# A nanobody against a DUF1653 domain

A histidine in a surface loop marks this site on the DUF1653 domain-containing protein of Candidatus Nucleicultrix amoebiphila. The starting binder, a 114-residue nanobody (VHH), was modelled against that histidine, the target's N-terminal segment and a strand near its C-terminus. All structures and outcomes here were computed, so every statement about binding is a prediction, not a measurement.

Target sequence: MTVSDPEVGSIYYHYRDIKGEKPYIVRCIALREENEEPTVIYEAQYGDRLTWDRRLNDWHAVIELDGQIISRFRKA

Starting nanobody: DVQLQESGGGLVQAGGSLRLSCAASGSTGSFYWVGWWRQAPGKEREFVARILGGGRTDLADSVKGRFTISIDSAENTLALQMNRLKPEDTAVYYCFADSVGNYWGQGTQVTVSS

In silico complex, binder last:
């Protein structure tokens, strides 16, 4: 069993983006200075190309949708 | 086409311990995380514990200090050590892996008698 962080440089889609119209690129995994909590830094490849942060636990949140459990983000 | 198989469930008295194991087979790449969910009769599935990249762990508040999750590198299995078990821990325990797709084991029954 091998477990790894989101891949830097790879494209991901939010679970609500069924058609894959709003791609995000993971730019890095950063640590919060105050507590070393890992944070995913990702950049929209649409619109104003905003850069976002999200805690790693929240990035990997699991969503119940139509009786299925799916991931908040899926890799392209 | 990953297949997950749980083992180690059973009947135990309150205050006792059990160790659950989960083996993965089939075409396996890297997972985003692996972990355990449980479901008691008449209740919705409940998150129990998971391992993320870098060996990071995340446990539900209801099991913190009692349960420990680990990967046994020698056996290549996910393990859940459950200590100081309570009747409210009674449930079917499911191994879960998050990757490109989501994979579920068939479940193993844990019954804690008072």
């Amino acid at each position: 069993m091998t477990v790894s962080d989101p891949e830097v440089g790879s494209i991901y889609y939010h679970y609500r983006d069924i058609k894959g119209e709003k791609p995000y690129i993971v730019r890095c995994i950063a640590l919060r200075e105050e507590n070393e909590e890992p944070t995913v830094i990702y950049e929209a490849q649409y619109g104003d190309r905003l850069t976002w942060d999200r805690r790693l636990n929240d990035w990997h949140a699991v969503i119940e949708l139509d009786g299925q459990i799916i991931s908040r983000f899926r890799k392209a | 086409d990953v297949q997950l198989q749980e083992s180690g469930g059973g009947l135990v008295q309150a205050g006792g311990s059990l160790r659950l194991s989960c083996a993965a087979s089939g075409s396996t790449g890297s997972f985003y995380w692996v972990g355990w969910w449980r479901q008691a009769p008449g209740k919705e599935r409940e998150f129990v514990a998971r391992i993320l990249g870098g060996g990071r762990t995340d446990l539900a508040d209801s099991v913190k200090g009692r349960f420990t999750i680990s990967i046994d590198s020698a056996e290549n299995t996910l393990a859940l050590q459950m200590n100081r078990l309570k009747p409210e821990d009674t449930a079917v325990y499911y191994c879960f892996a998050d990757s490109v797709g989501n994979y579920w084991g068939q479940g193993t029954q844990v019954t804690v008698s008072s």

Residues are numbered sequentially along each chain, not by an antibody scheme. In the starting model, the binder's F31 paired its backbone with target T2 and S4, while binder Y32, W33, R50 and L52 gathered around target H60. Binder W37, F96 and W104 rested on target I69. Each variant was made from, and compared with, the best design up to that point, called the incumbent.

## W33→T + L52→I + N102→S

The variant W33→T + L52→I + N102→S showed a large loss of predicted affinity. In the incumbent, W33 of CDR1 lay against target H60 and V62 and hydrogen-bonded to the H60 backbone. L52 of CDR2 touched target N57 and H60, and N102 of CDR3 bonded to the backbone of target I69.

The variant could not be placed reliably on the target. Trading a large ring for threonine plausibly left H60 and V62 uncovered, but the three substitutions came together and none could be singled out.

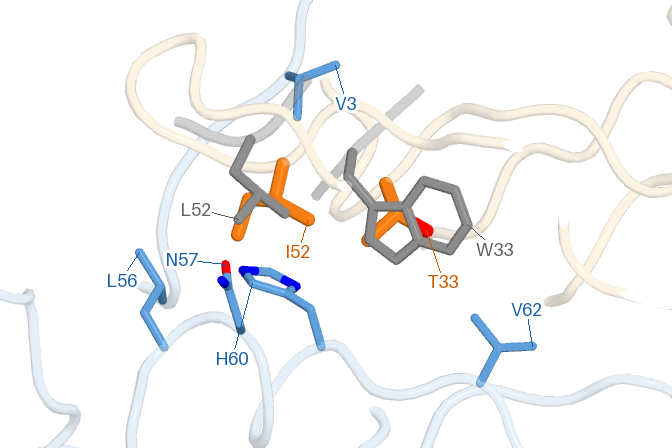
Binder L52→I and W33→T beside target N57, H60 and V62, with old side chains in gray, new ones in orange and target residues in blue. Here and below, any dashes link polar atoms that lie close in one sampled model; a bond that most other predictions lack is treated as absent in the text.

## I51→L

In silico, the affinity of the I51→L variant was on par with the incumbent's. This CDR2 position only grazed target V3, whichever isomer occupied it. Binder I71 and N76 picked up packing against target M1, to no evident benefit. A conservative exchange seemed to matter little at so marginal a contact, and it was not kept.

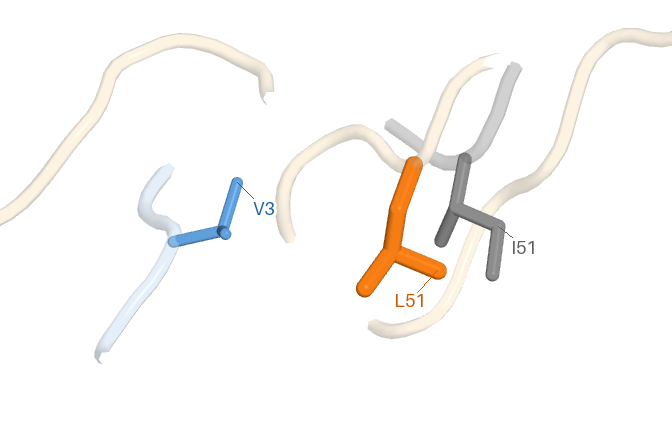
Binder I51→L next to target V3.

## S30→T + F31→I + L52→G

With S30→T + F31→I + L52→G, the nanobody was predicted to bind far less tightly than the incumbent. S30 had hydrogen-bonded to target S4, and its CDR1 neighbour F31 had paired backbone to backbone with target T2 and S4. L52 had rested on target N57 and H60.

No dependable complex emerged. Two adjacent beta-branched residues may have disturbed the pairing, or glycine may have left a gap beside H60. The variant could not separate these possibilities.

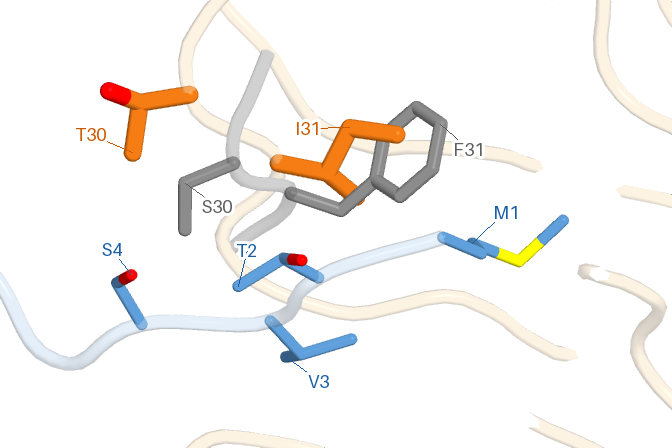
Binder F31→I and S30→T alongside target M1, T2, V3 and S4.

## G53→R

On G53→R, modelled binding deteriorated sharply. The CDR2 glycine had sat just within reach of target V3, S4 and D5, and with arginine the model found no convincing arrangement. An arginine near an aspartate can look attractive, but a salt bridge needs room. The glycine probably allowed a close approach, or a loop conformation, that a long side chain could not.

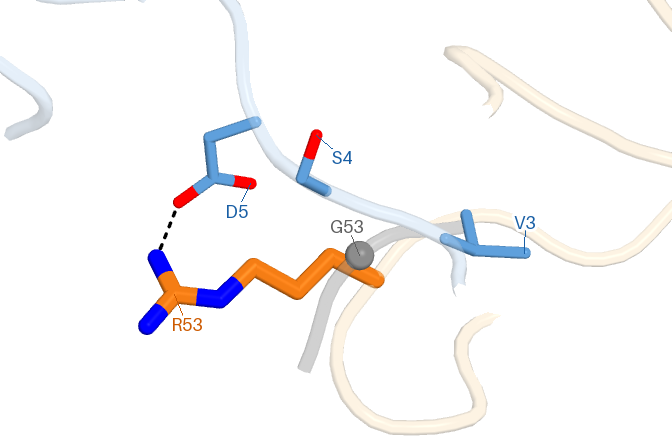
Binder G53→R near target V3, S4 and D5.

## R56→P

For R56→P, the prediction was much weaker binding. Binder R56, in CDR2, had formed a salt bridge with target D5 and leaned on target P38 and L56. The proline variant had no trustworthy binding mode. Proline removes the charge, but it also removes the backbone NH and restricts the chain, so a distorted CDR2 was a reasonable inference. The result did not establish a need for arginine.

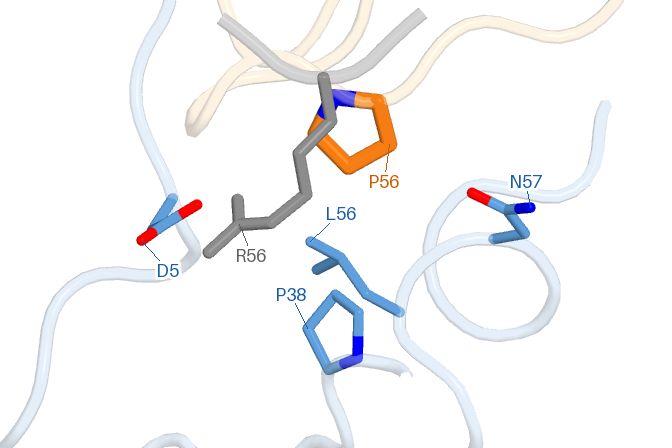
Binder R56→P with target D5, P38, L56 and N57.

## R50→T + D58→H + N102→I

The combination R50→T + D58→H + N102→I brought a steep drop in computed affinity. R50 of CDR2 had reached the backbone of target N57 and H60 with hydrogen bonds, while D58 only brushed target N57. N102 had bonded to the backbone of target I69.

The model no longer settled on a complex. Threonine is too short to match arginine's reach, and isoleucine's side chain cannot hydrogen-bond. Either change could have mattered, though neither was tested alone.

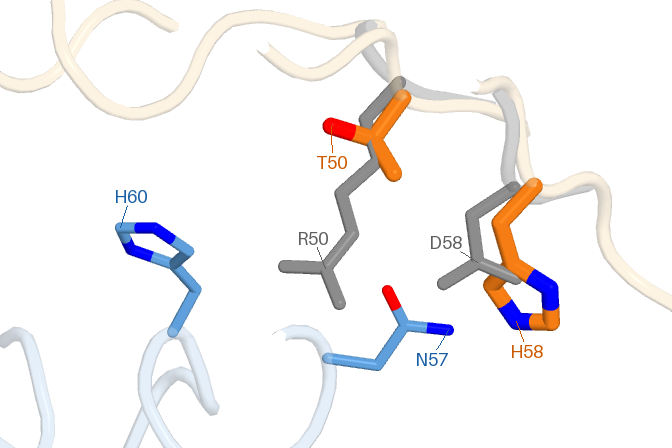
Binder R50→T and D58→H near target N57 and H60, with the variant laid onto the earlier design's pose.

## G53→L

In silico, G53→L fell far below the incumbent in affinity. The glycine's light contact with target V3, S4 and D5 again gave way to an unresolved complex. Since uncharged leucine fared like arginine, the likelier problem was bulk or the loss of glycine's backbone freedom.

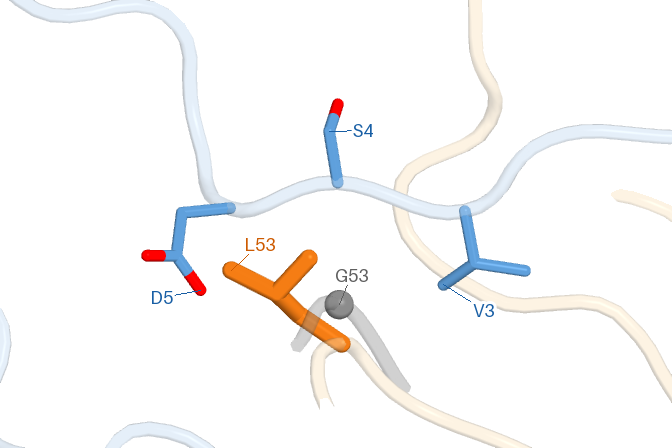
Binder G53→L near target V3, S4 and D5.

## W33→F

The W33→F variant was predicted to bind more tightly and became the incumbent. Phenylalanine kept the packing on target H60 and V62 but gave up tryptophan's hydrogen bond to the H60 backbone. Elsewhere, binder Y32 gained contact with target D5 and P6, binder I71 met target M1, and binder S30 lost its bond to the target S4 backbone.

The indole hydrogen bond was evidently dispensable. The smaller ring may have covered the same patch while letting CDR1 settle more comfortably.

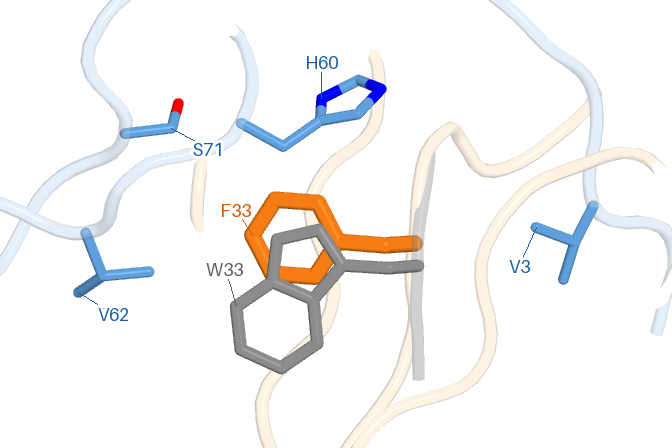
Binder W33→F with target V3, H60, V62 and S71.

## F31→R

With F31→R, modelled binding worsened greatly against the new incumbent. F31 had packed on target M1 as well as pairing with target T2 and S4, and the arginine variant yielded no credible pose. Arginine can make the same backbone bonds in principle, so the side chain was the likely cause. A flexible, charged group is a poor replacement for a ring lying against methionine.

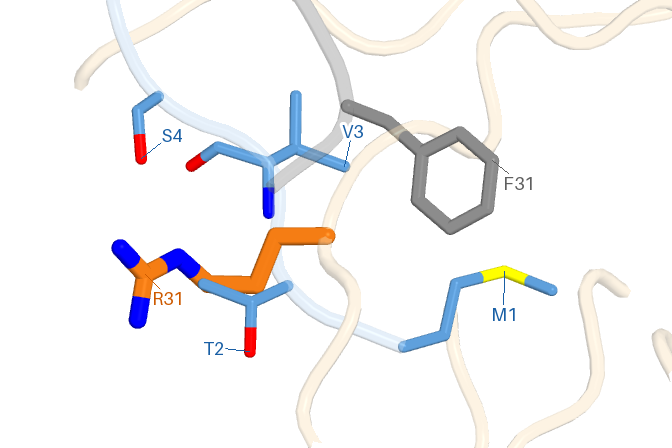
Binder F31→R beside target M1 through S4, with the variant laid onto the earlier design's pose.

## G54→S

The call for G54→S was a severe reduction in predicted binding. In this incumbent, the CDR2 glycine made only glancing contact with target V3, and the serine variant could not be docked with confidence. So faint a contact explained little. The loop, as it then sat, may have had no good place for even a small side chain.

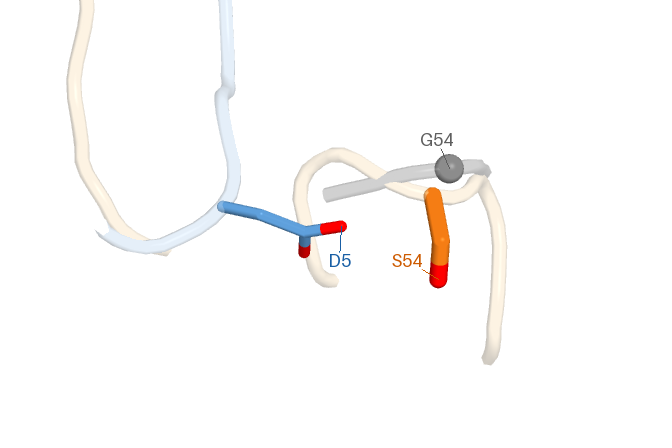
Binder G54→S near target D5.

## L52→I

On its own, L52→I gave a large loss of predicted affinity. Leucine had packed on target H60, and isoleucine kept that contact while adding target L56. Across the interface, binder W104 lost a hydrogen bond to the backbone of target I69. These modest changes did not account for the size of the decline.

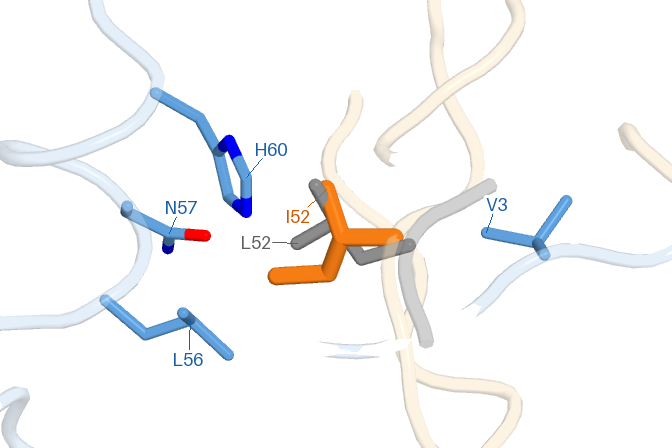
Binder L52→I among target V3, L56, N57 and H60.

## Y32→T

The computed affinity of the Y32→T variant was level with the incumbent's, and the tyrosine stayed. Its ring had lain on target D5 and P6, whereas threonine only skimmed target V3, S4 and H60. That packing apparently contributed little. The bond from binder W104 to target I69 disappeared here too, which argued against it as the sole cause of the previous variant's decline.

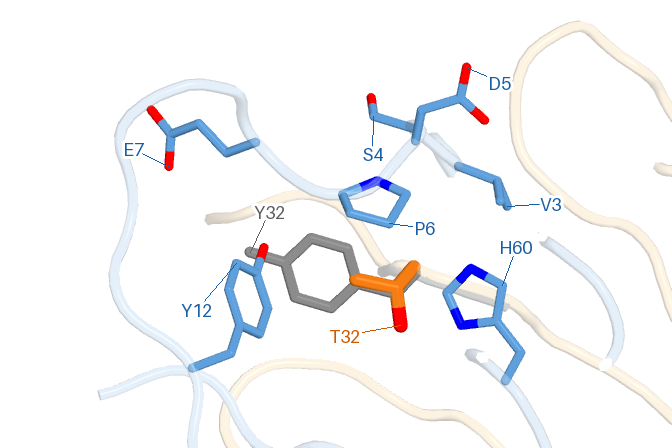
Binder Y32→T with nearby target residues, including V3, S4, D5, P6 and H60.

## F31→W

The F31→W variant was expected to bind less tightly than the incumbent. Tryptophan preserved both the packing on target M1 and the backbone pairing with target T2 and S4, so the contacts did not explain the loss. It was milder than with arginine, suggesting that an aromatic ring suited this position and that phenylalanine was nearer the best size.

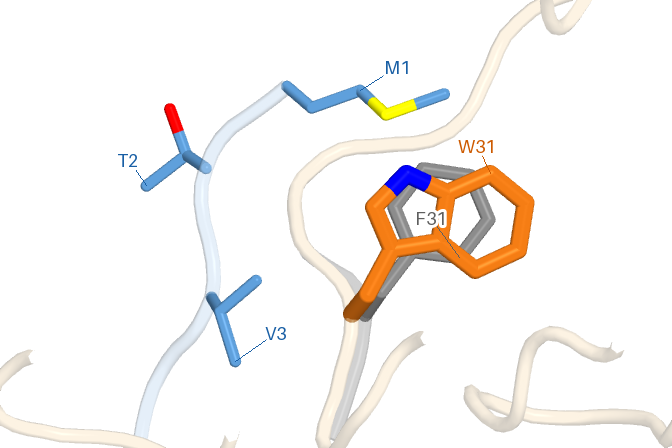
Binder F31→W beside target M1, T2 and V3.

## F31→N + G53→I + G54→Q

Under F31→N + G53→I + G54→Q, modelled binding fell away steeply, and no reliable complex was found. The variant took away the ring that lay on target M1 and enlarged both CDR2 glycines, which had been close to target V3. Each position had already fared badly when changed alone, so the outcome was consistent with earlier variants without identifying a culprit.

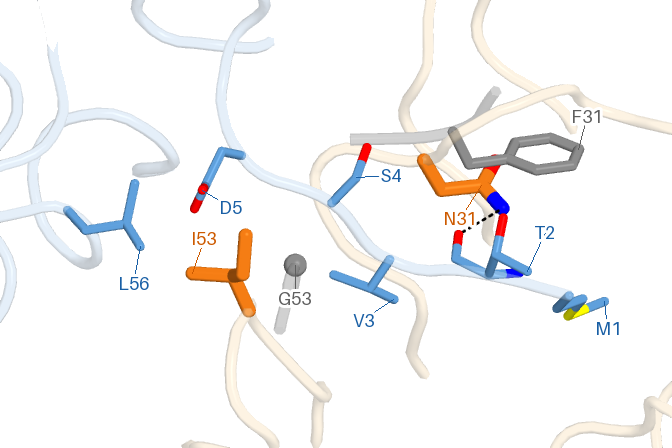
Binder F31→N and G53→I along target M1 through D5, with target L56 also drawn.

## D98→T

For D98→T, the prediction was stronger binding, and the substitution was carried forward. The CDR3 aspartate had hydrogen-bonded to target S71, while threonine made no persistent contact with the target. Binder Y32 moved from target D5 and P6 to pack on target R74 and bond to the target K75 backbone. Binder S30 regained its bond to the target S4 backbone, and binder R45 left target I69.

The benefit therefore seemed indirect. Holding a carboxylate at an interface carries a desolvation cost that its hydrogen bond may not have repaid, and removing it may have let CDR1 reseat.

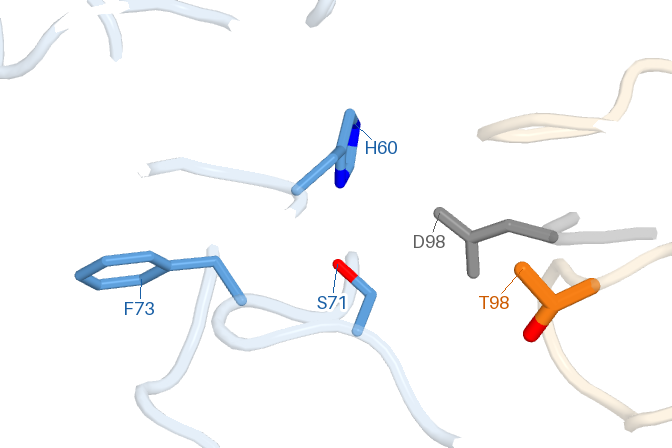
Binder D98→T near target H60, S71 and F73.

## L52→I + R56→E + V100→N

The variant L52→I + R56→E + V100→N showed a gain in predicted affinity and replaced the incumbent. Binder L52 had by then been resting on target L56, and isoleucine added target N57. Binder R56 had already lost its salt bridge to target D5 and packed only on target P38. Glutamate kept that packing, although it brought a negative charge close to target E37. In CDR3, V100 had no lasting contact, whereas asparagine lightly touched target R74 and K75.

Elsewhere, the backbone of binder G54 gained a hydrogen bond to target D5, and binder N102 bonded to the target I69 backbone. Binder S30 lost its bond to the target S4 backbone and gained packing on target T2. CDR2 may have shifted toward D5, but no single substitution could take the credit. L52→I, so costly alone in an earlier background, was at least tolerated here.

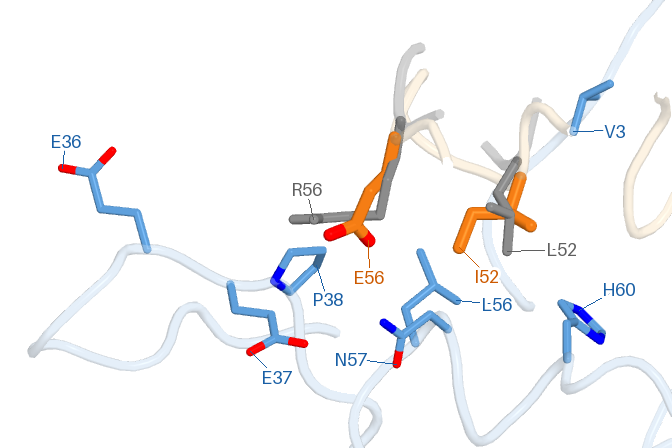
Binder R56→E and L52→I with target residues including E37, P38, L56, N57 and H60.

## G54→S

In silico, G54→S improved affinity over this incumbent and was kept. The glycine's backbone already bonded to target D5. Serine preserved that bond, added one from its hydroxyl to the same aspartate, and packed on target P38.

This substitution had been strongly disfavored before the changes at binder positions 52, 56, 98 and 100. The likely difference was that the loop now lay against D5, where a short hydrogen-bond donor could reach the carboxylate.

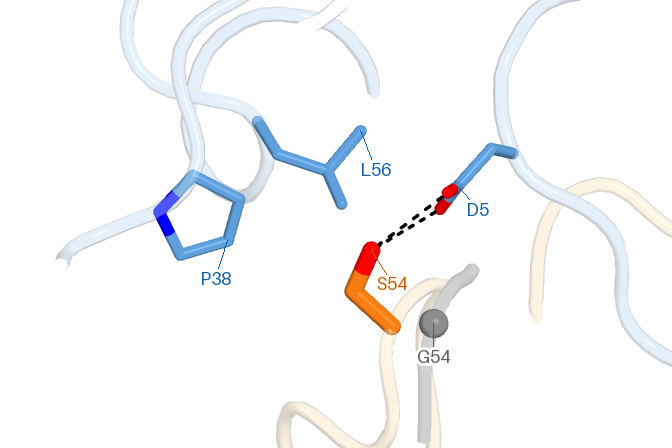
Binder G54→S with target D5, P38 and L56.

## The resulting design

The best design overall carried W33→F + L52→I + G54→S + R56→E + D98→T + V100→N. It was predicted to bind far better than the starting nanobody, with a confidently modelled interface.

Final nanobody: DVQLQESGGGLVQAGGSLRLSCAASGSTGSFYFVGWWRQAPGKEREFVARIIGSGETDLADSVKGRFTISIDSAENTLALQMNRLKPEDTAVYYCFATSNGNYWGQGTQVTVSS

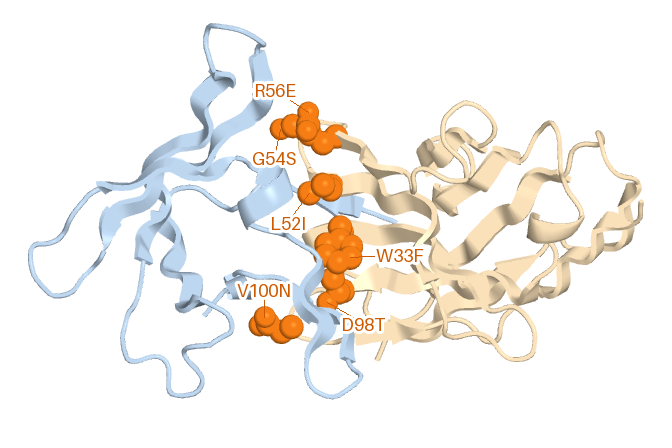
The whole final complex, with the target in pale blue, the binder in pale orange and the side chains that differ from the start as orange spheres.

## What the predictions favor at this site

At the target's N-terminal segment, the predictions favored backbone pairing with T2 and S4 and a phenylalanine at binder position 31 against M1. Tryptophan there was worse, and arginine much worse. Glycine was preferred at binder position 53, where both bulky replacements tested alone left no credible complex. Target D5 suited a small hydroxyl donor at binder position 54, but only in the background where that residue's backbone already reached it.

Over target H60 and V62, phenylalanine was favored above tryptophan at binder position 33. Binder position 52 carried a branched aliphatic side chain, and the choice of isomer appeared to depend on its surroundings. At binder position 56, proline was strongly disfavored, while a positive charge was not required. Near target S71, neutral threonine at binder position 98 did better than a hydrogen-bonding aspartate.

The final model also retained binder R50 on the backbone of target N57 and H60, and binder W37, F96, N102 and W104 around target I69. None was changed alone, so keeping them is a cautious default. More broadly, the predictions favored good fit over added bulk or extra polar contacts, and verdicts on CDR2 substitutions did not always survive changes elsewhere in the binder.